# Shaping a minibinder against a DUF4325 protein

The target was a DUF4325 domain-containing protein from Planctomycetia, possibly just one domain of it. Its binding site spanned several helices and neighbouring loops, mixing small hydrophobic patches with polar and charged side chains.

Target sequence: MTPIRVVELIGPVCVDPEDGAVLCQQTHTALAQGACAILDFSGVRTLTSSFLNSAVSCLFANFSVDALSQRLNWTGLDSTDEKLVHLVLKNAARYYNATPDQQAAILSASNRALED

The starting minibinder, 94 residues long: KNKEVFEKISKLLKEFKKKVKNENVKEFAKKLIKIIDELKKKYDYDLKKLLKHLKDFYFNFINADDDDGDFDDEFSDDLPLLFEIISKIKKKLE

Predicted starting complex, target first:
Amino acid sequence: MTPIRVVELIGPVCVDPEDGAVLCQQTHTALAQGACAILDFSGVRTLTSSFLNSAVSCLFANFSVDALSQRLNWTGLDSTDEKLVHLVLKNAARYYNATPDQQAAILSASNRALED
Amino acid sequence: KNKEVFEKISKLLKEFKKKVKNENVKEFAKKLIKIIDELKKKYDYDLKKLLKHLKDFYFNFINADDDDGDFDDEFSDDLPLLFEIISKIKKKLE
């Protein structure tokens, strides 16, 4: 299966949430077709939480955590970026598995000013 | 005067990086310094963009520490110190 080459799709500086949404759409298309998705970050110089949060948000809205753990693969990351991706995925999995009341508590803890 | 804010934040993180002992936290500090450098160039010292990225970075940590054990020992006590710095910067930019 052909990996999604992030440096070719987005570029070497992955910081914008809008670019994250582009990656999310490409990944969603592959997963919706029943394939595994491989996100190849080789050549990416800079990777932020803002980009990553957008890159995964639509996936957790449309696929189960179990499906994503089995079918979504990440490669071409240094060890620090792997840890960042792990944190992003862990947060997204926790949030989307939560009840509406738990989701509100999560948002309140992170922002302290935000209420539904 | 946005340039001065970016330089002050970079200096604060560089000083923190020198003090921190945990290698994983040190590497996160290096990445954050690099991210600030990219943001100042890409957005011409836009503080709103910096604030957005710091908020998202902070969000990933505060919500990952929900199960007591999942905020693992790889990051040690040094990681909370990094987030304290990020939280202070975030509040100043808001």
């Amino acid at each position: 299966m052909t990996p999604i080459r992030v440096v070719e799709l987005i570029g070497p500086v992955c910081v914008d949430p809008e670019d994250g949404a582009v990656l999310c759409q490409q990944t969603h298309t592959a997963l919706a077709q029943g394939a595994c998705a491989i996100l190849d970050f080789s050549g990416v110089r800079t990777l932020t939480s803002s980009f990553l949060n957008s890159a995964v948000s639509c996936l957790f809205a449309n696929f189960s955590v179990d499906a994503l753990s089995q079918r979504l693969n990440w490669t071409g990351l240094d060890s620090t970026d792997e840890k960042l991706v792990h944190l992003v995925l862990k947060n997204a999995a926790r949030y989307y598995n939560a009840t509406p009341d738990q989701q509100a508590a999560i948002l309140s803890a992170s922002n302290r000013a935000l209420e539904d | 005067k946005n340039k001065e804010v970016f330089e002050k934040i970079s200096k604060l993180l560089k000083e923190f990086k020198k003090k921190v002992k945990n290698e994983n936290v040190k590497e996160f500090a290096k990445k954050l310094i690099k991210i600030i450098d990219e943001l100042k160039k890409k957005y011409d010292y836009d503080l709103k963009k910096l604030l957005k990225h710091l908020k998202d970075f902070y969000f990933n940590f505060i919500n990952a520490d929900d199960d007591d054990g999942d905020f693992d020992d790889e990051f040690s006590d040094d990681l909370p110190l990094l987030f304290e710095i990020i939280s202070k910067i975030k509040k100043k930019l808001e």

All structures and binding effects here were predicted, not measured. Each design was built from the best so far, called the reference, and its swaps were carried forward only if it became the new reference.

## Binder helices 2 and 3

The first design changed leucine 39 in helix 2 and phenylalanine 57 in helix 3 to methionine, and was likely a poorer binder than the reference. Leu39 had rested against the target's Val15, whereas Met39 found no steady partner. Position 57 only grazed target Ser49 with either side chain.

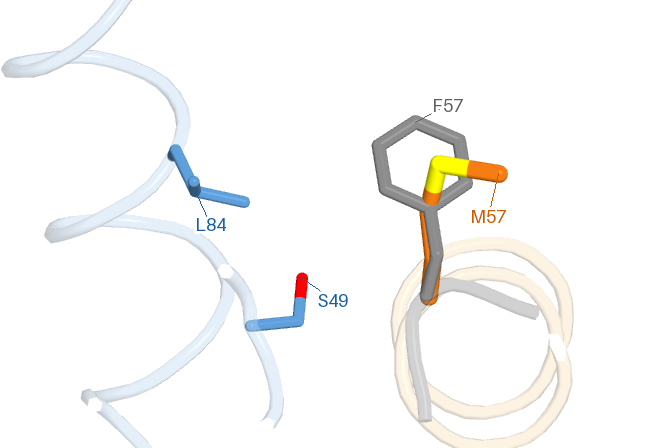
Phenylalanine 57 (old side chain, gray) to methionine (new, orange), beside target Ser49 and Leu84 (blue). Dashes in these pictures mark polar contacts in a single prediction; the text counts only contacts that most of the models share.

The variant with asparagine 60 and aspartate 66 both swapped to tyrosine was predicted to lose affinity. On helix 3, Asn60 had hydrogen-bonded to target Ser49 and Asn91. Tyr60 lay against both without those bonds, bonding to target Asn53 instead. Binder loop position 66 lost its faint contact with target Arg94.

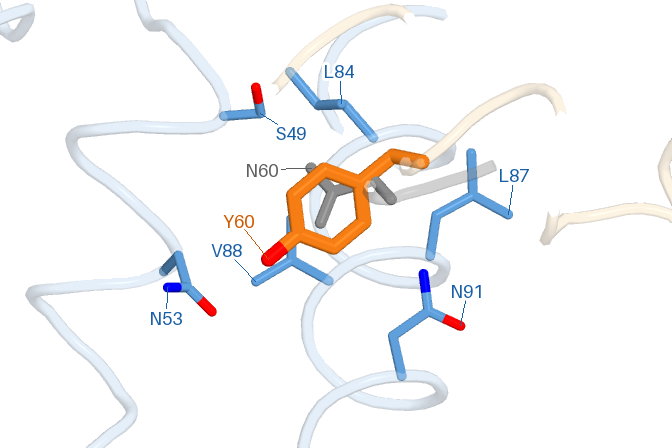
Asparagine 60 to tyrosine, among target Ser49, Asn53, Val88 and Asn91.

Leucine 39 to phenylalanine with tyrosine 43 to tryptophan was modelled as a strongly affinity-reducing change. The original helix 2 residues had touched target Val15 and hydrogen-bonded to target Asp16, respectively. The larger replacements may have crowded this loop, but the binder could not be placed reliably enough to tell.

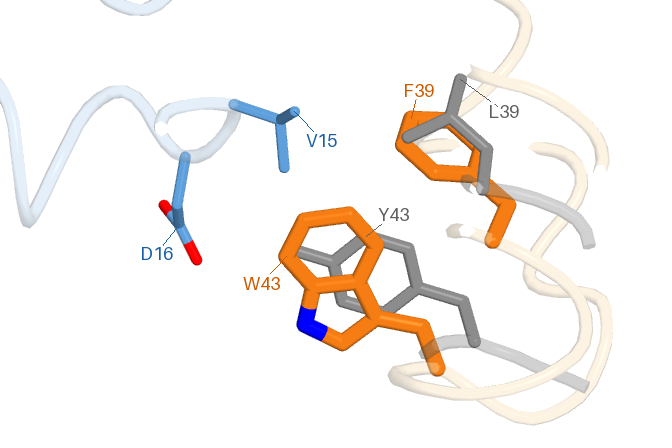
Leucine 39 to phenylalanine and tyrosine 43 to tryptophan, near target Val15 and Asp16.

Against the reference, asparagine 63 to isoleucine was computed to be about equivalent. This helix 3 residue traded contact with target Ile106 for target Asn91. Its hydrogen bond to target Arg94 survived, plausibly because it came from the binder's backbone.

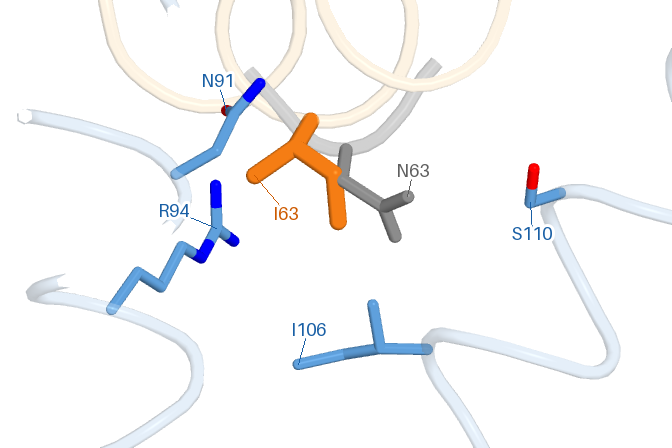
Asparagine 63 to isoleucine, with target Asn91, Arg94 and Ile106.

Swapping lysine 31 to glycine and asparagine 60 to threonine gave a binder expected to be weaker than the reference. Glycine removed helix 2's salt bridges to target Asp78 and Asp81. Thr60 touched target Leu87 and kept its backbone bond to target Asn91, but lacked asparagine's side-chain hydrogen bonds. Either loss could have mattered.

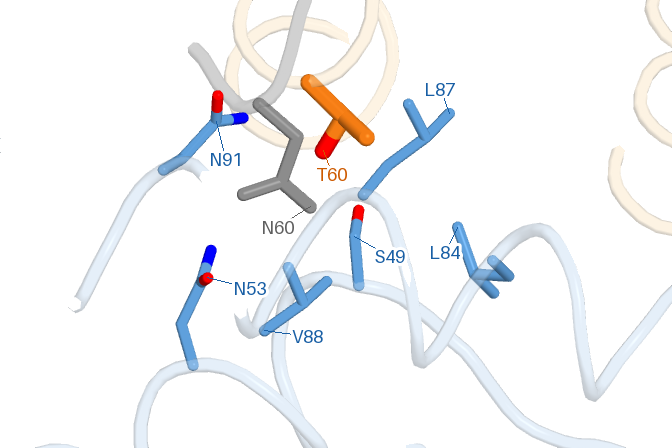
Asparagine 60 to threonine, with target Ser49, Leu87 and Asn91.

The variant pairing lysine 52 to serine with asparagine 60 to arginine, both in helix 3, suffered a large drop in predicted affinity. No dependable model of the complex emerged. Lys52 had only brushed target Pro17 and Ser50, so a long, charged arginine in Asn60's well-connected position was the likelier culprit, though it was not tested alone.

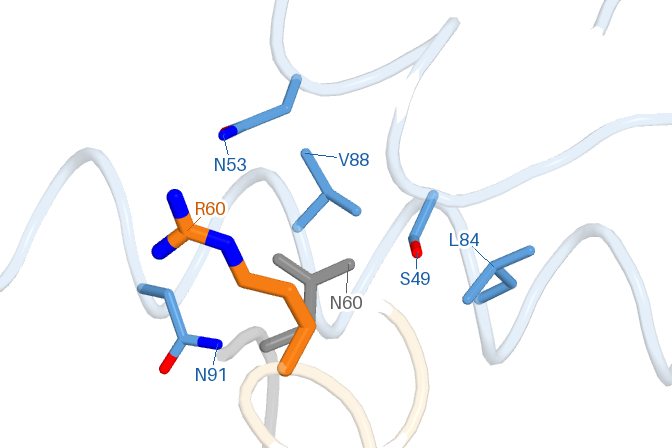
Asparagine 60 to arginine, near target Ser49, Asn53 and Asn91.

On its own, tyrosine 43 to histidine was computed to be sharply affinity-reducing, and it left the binder's placement uncertain. Histidine can form hydrogen bonds, but it is shorter and perhaps could not span the gap from helix 2 to target Asp16 as tyrosine had.

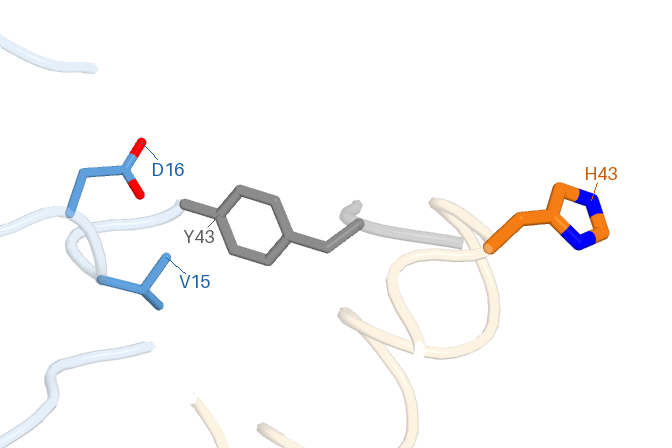
Tyrosine 43 to histidine, laid onto the earlier design's pose beside target Val15 and Asp16.

Compared with the reference, asparagine 60 to glutamine plus proline 80 to lysine was predicted to be better, and both swaps were kept. Longer by a methylene group, Gln60 hydrogen-bonded to target Asn53 and Asn91 while nestling against target Ser49, Leu87 and Val88. Position 80 had no steady target contact before or after, but removing a proline may have steadied binder helix 4.

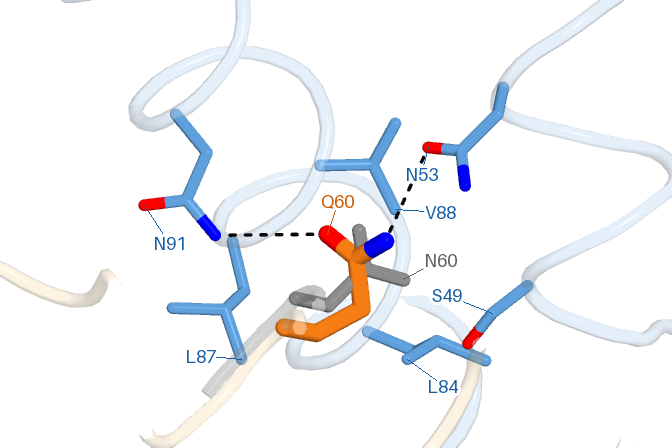
Asparagine 60 to glutamine, among target Ser49, Asn53, Leu87, Val88 and Asn91.

## Helix 3 and the loop beyond it

Aspartate 68 to asparagine left the binder likely on par with the new reference, and was not kept. Either loop residue only skimmed target Lys90, suggesting that the negative charge contributed little at this stage.

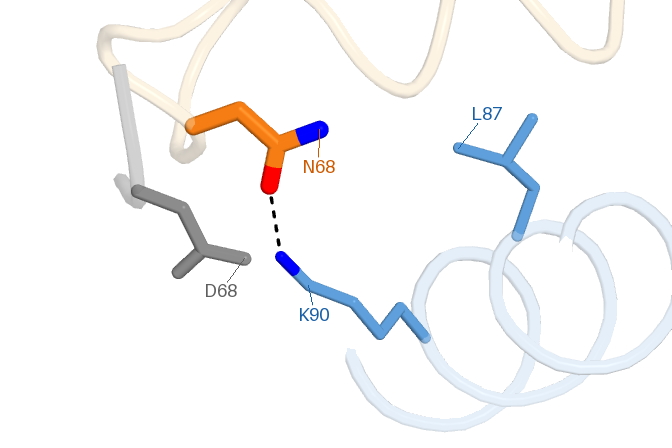
Aspartate 68 to asparagine, near target Leu87 and Lys90.

The variant with phenylalanine 59 to glutamine and glutamine 60 to isoleucine roughly kept its predicted affinity, so the reference stood. Gln59 held on to target Ser110 but let go of Ala113. Ile60 gave up side-chain hydrogen bonds, yet kept the backbone bond to target Asn91 and sat against target Ser49, Leu84 and Val88. Hydrophobic packing may have made up the difference.

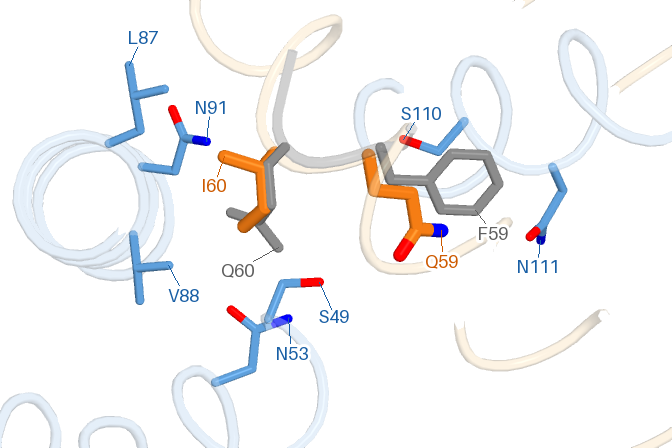
Phenylalanine 59 to glutamine and glutamine 60 to isoleucine, with target Ser49, Val88, Asn91 and Ser110.

## The target's loops and binder helix 4

In helix 2, glutamate 38 to arginine with tyrosine 43 to threonine was predicted to reduce affinity severely. Glu38 had formed a salt bridge with target Arg45 and a hydrogen bond with target Thr46. With its charge reversed, Arg38 paired with target Asp16 instead, while Thr43 lost tyrosine's bond to that same aspartate.

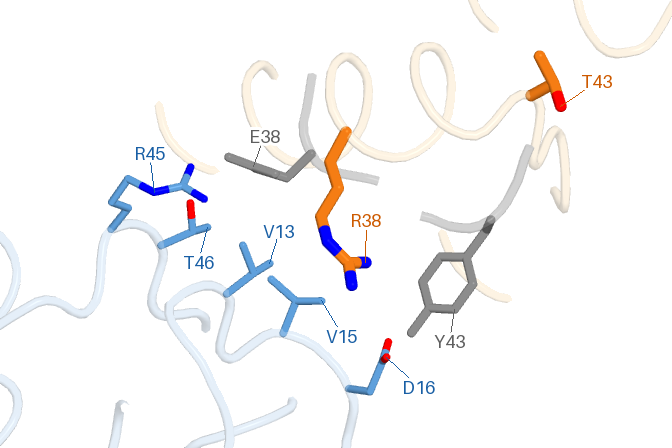
Glutamate 38 to arginine and tyrosine 43 to threonine, with target Asp16, Arg45 and Thr46.

Set against the reference, glutamate 84 to lysine with isoleucine 89 to glutamate was computed to be better, and this design took its place. Neither helix 4 position had a steady target contact before or after, so local contacts did not explain the gain. Elsewhere, binder Phe57 and Phe59 picked up target Leu84 and Ile106, respectively, and binder Asn63 added a hydrogen bond to target Arg94.

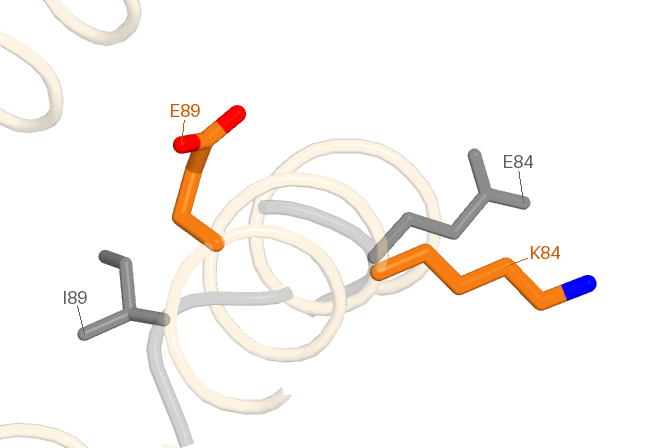
Glutamate 84 to lysine and isoleucine 89 to glutamate, with no target residue close enough to draw.

Histidine 53 to lysine and phenylalanine 57 to tyrosine, both in helix 3, made a binder predicted to be poorer than the reference. Lys53 kept histidine's bond to the backbone of target Val15 and added one to target Ser50, while Tyr57 bonded to the backbone of target Leu47. However, binder Asp56 lost its own bond to that serine. New polar contacts may not have repaid the cost of shedding water and displacing a partner.

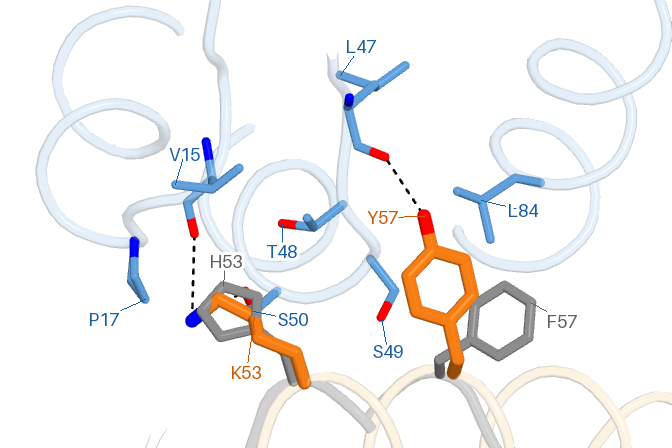
Histidine 53 to lysine and phenylalanine 57 to tyrosine, with target Val15, Leu47 and Ser50.

The helix 2 variant with asparagine 24 to aspartate and glutamate 38 to tryptophan lost a great deal of modelled affinity. Asp24 gained a salt bridge to target Lys83. Bulky Trp38, however, abandoned target Arg45 and Thr46 and lay across target Val13, Val15 and Asp16. Binder Leu39 and Lys42 lost their hold on target Val15, perhaps crowded out by the ring.

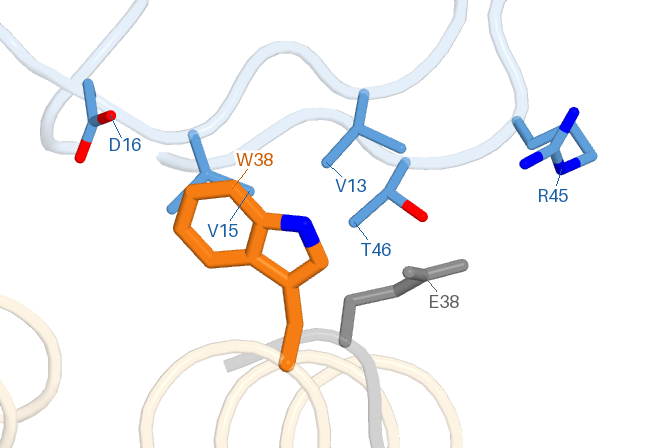
Glutamate 38 to tryptophan, among target Val13, Val15, Asp16, Arg45 and Thr46.

## Along the faces of helices 3 and 2

Lysine 49 to leucine, in helix 3, was an affinity-reducing change in the predictions. Neither side chain engaged the target steadily, leaving the cause unclear. Contacts slipped elsewhere, including binder Lys42 with target Val15 and binder Phe59 with target Ala113.

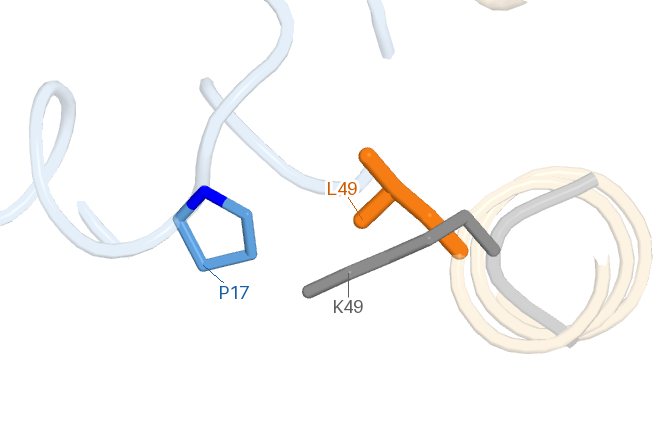
Lysine 49 to leucine, near target Pro17.

Relative to the reference, glutamine 60 back to asparagine with asparagine 63 to isoleucine was computed to be worse. Asn60 bonded only to target Ser49, giving up Asn53 and Asn91, while Ile63 kept the backbone bond to target Arg94. Since Ile63 alone had been neutral in an earlier background, the shortening at position 60 was the more probable cause.

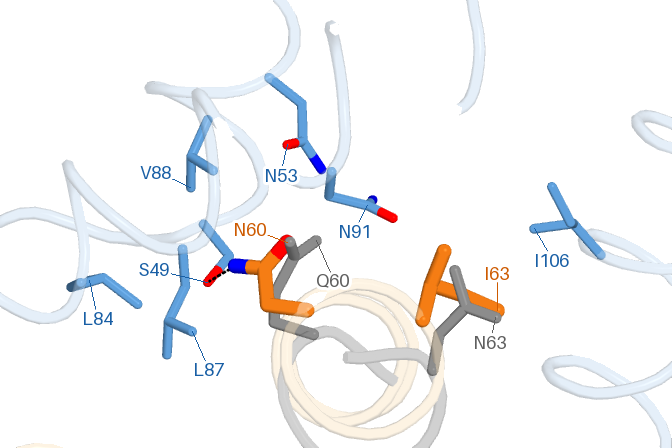
Glutamine 60 to asparagine and asparagine 63 to isoleucine, with target Ser49, Asn53, Asn91 and Ile106.

Phenylalanine 28 to histidine with phenylalanine 61 to isoleucine gave a binder expected to beat the reference, and both swaps were carried forward. His28, on helix 2, still leaned on target Thr80, while Ile61, on helix 3, nearly lost touch with target Leu87. These contacts offered no clear explanation. The interface may have resettled, since binder Lys31, Asp56 and Phe59 gained packing against target Asp81, Ser50 and Asn111, respectively, as some other contacts dropped away.

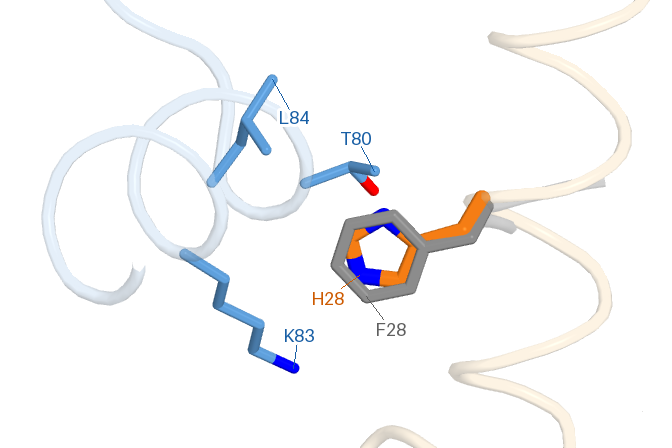
Phenylalanine 28 to histidine, beside target Thr80, Lys83 and Leu84.

The glutamate 38 to aspartate variant gained predicted affinity and became the reference. The shorter acid stayed against target Val13 and Thr46 and hydrogen-bonded to the latter, although the salt bridge to target Arg45 disappeared. A compact fit between helix 2 and this loop may have mattered more than the charge pair.

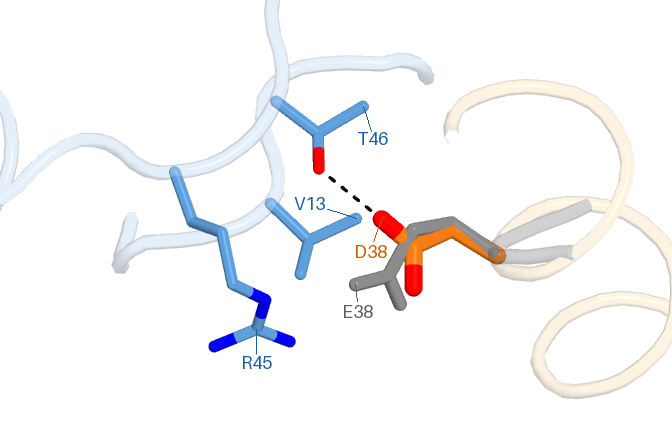
Glutamate 38 to aspartate, with target Val13, Arg45 and Thr46.

## The whole interface

That last design was the best overall, predicted to be far better than the start. It carried His28, Asp38, Gln60, Ile61, Lys80, Lys84 and Glu89.

Final sequence: KNKEVFEKISKLLKEFKKKVKNENVKEHAKKLIKIIDDLKKKYDYDLKKLLKHLKDFYFQIINADDDDGDFDDEFSDDLKLLFKIISKEKKKLE

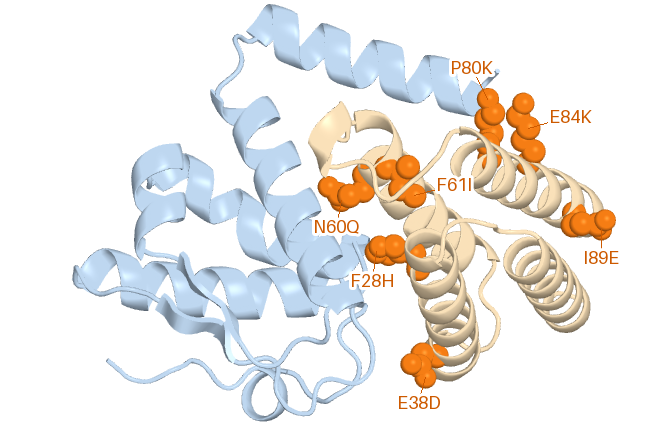
The final complex, with the target pale blue, the binder pale orange and side chains that differ from the start as orange spheres.

On binder helix 2, the predictions favored a short acid at 38 facing target Thr46 and a tyrosine at 43 reaching target Asp16, each supported by a single swap. Paired swaps also argued for keeping lysine at 31 beside target Asp78 and Asp81, and leucine at 39 against target Val15.

On helix 3, they favored histidine at 53, phenylalanine at 57 and a glutamine at 60 linking target Asn53 and Asn91, although isoleucine was tolerated there alongside Gln59. On helix 4, Lys80 and Lys84 ultimately hydrogen-bonded to the backbone of the target's C-terminal end, though neither did when introduced.

The predictions disfavored histidine at binder position 43 and leucine at 49. With less certainty, because other swaps came along, they also argued against tryptophan or threonine at 43, arginine or tryptophan at 38, and tyrosine, arginine or threonine at 60.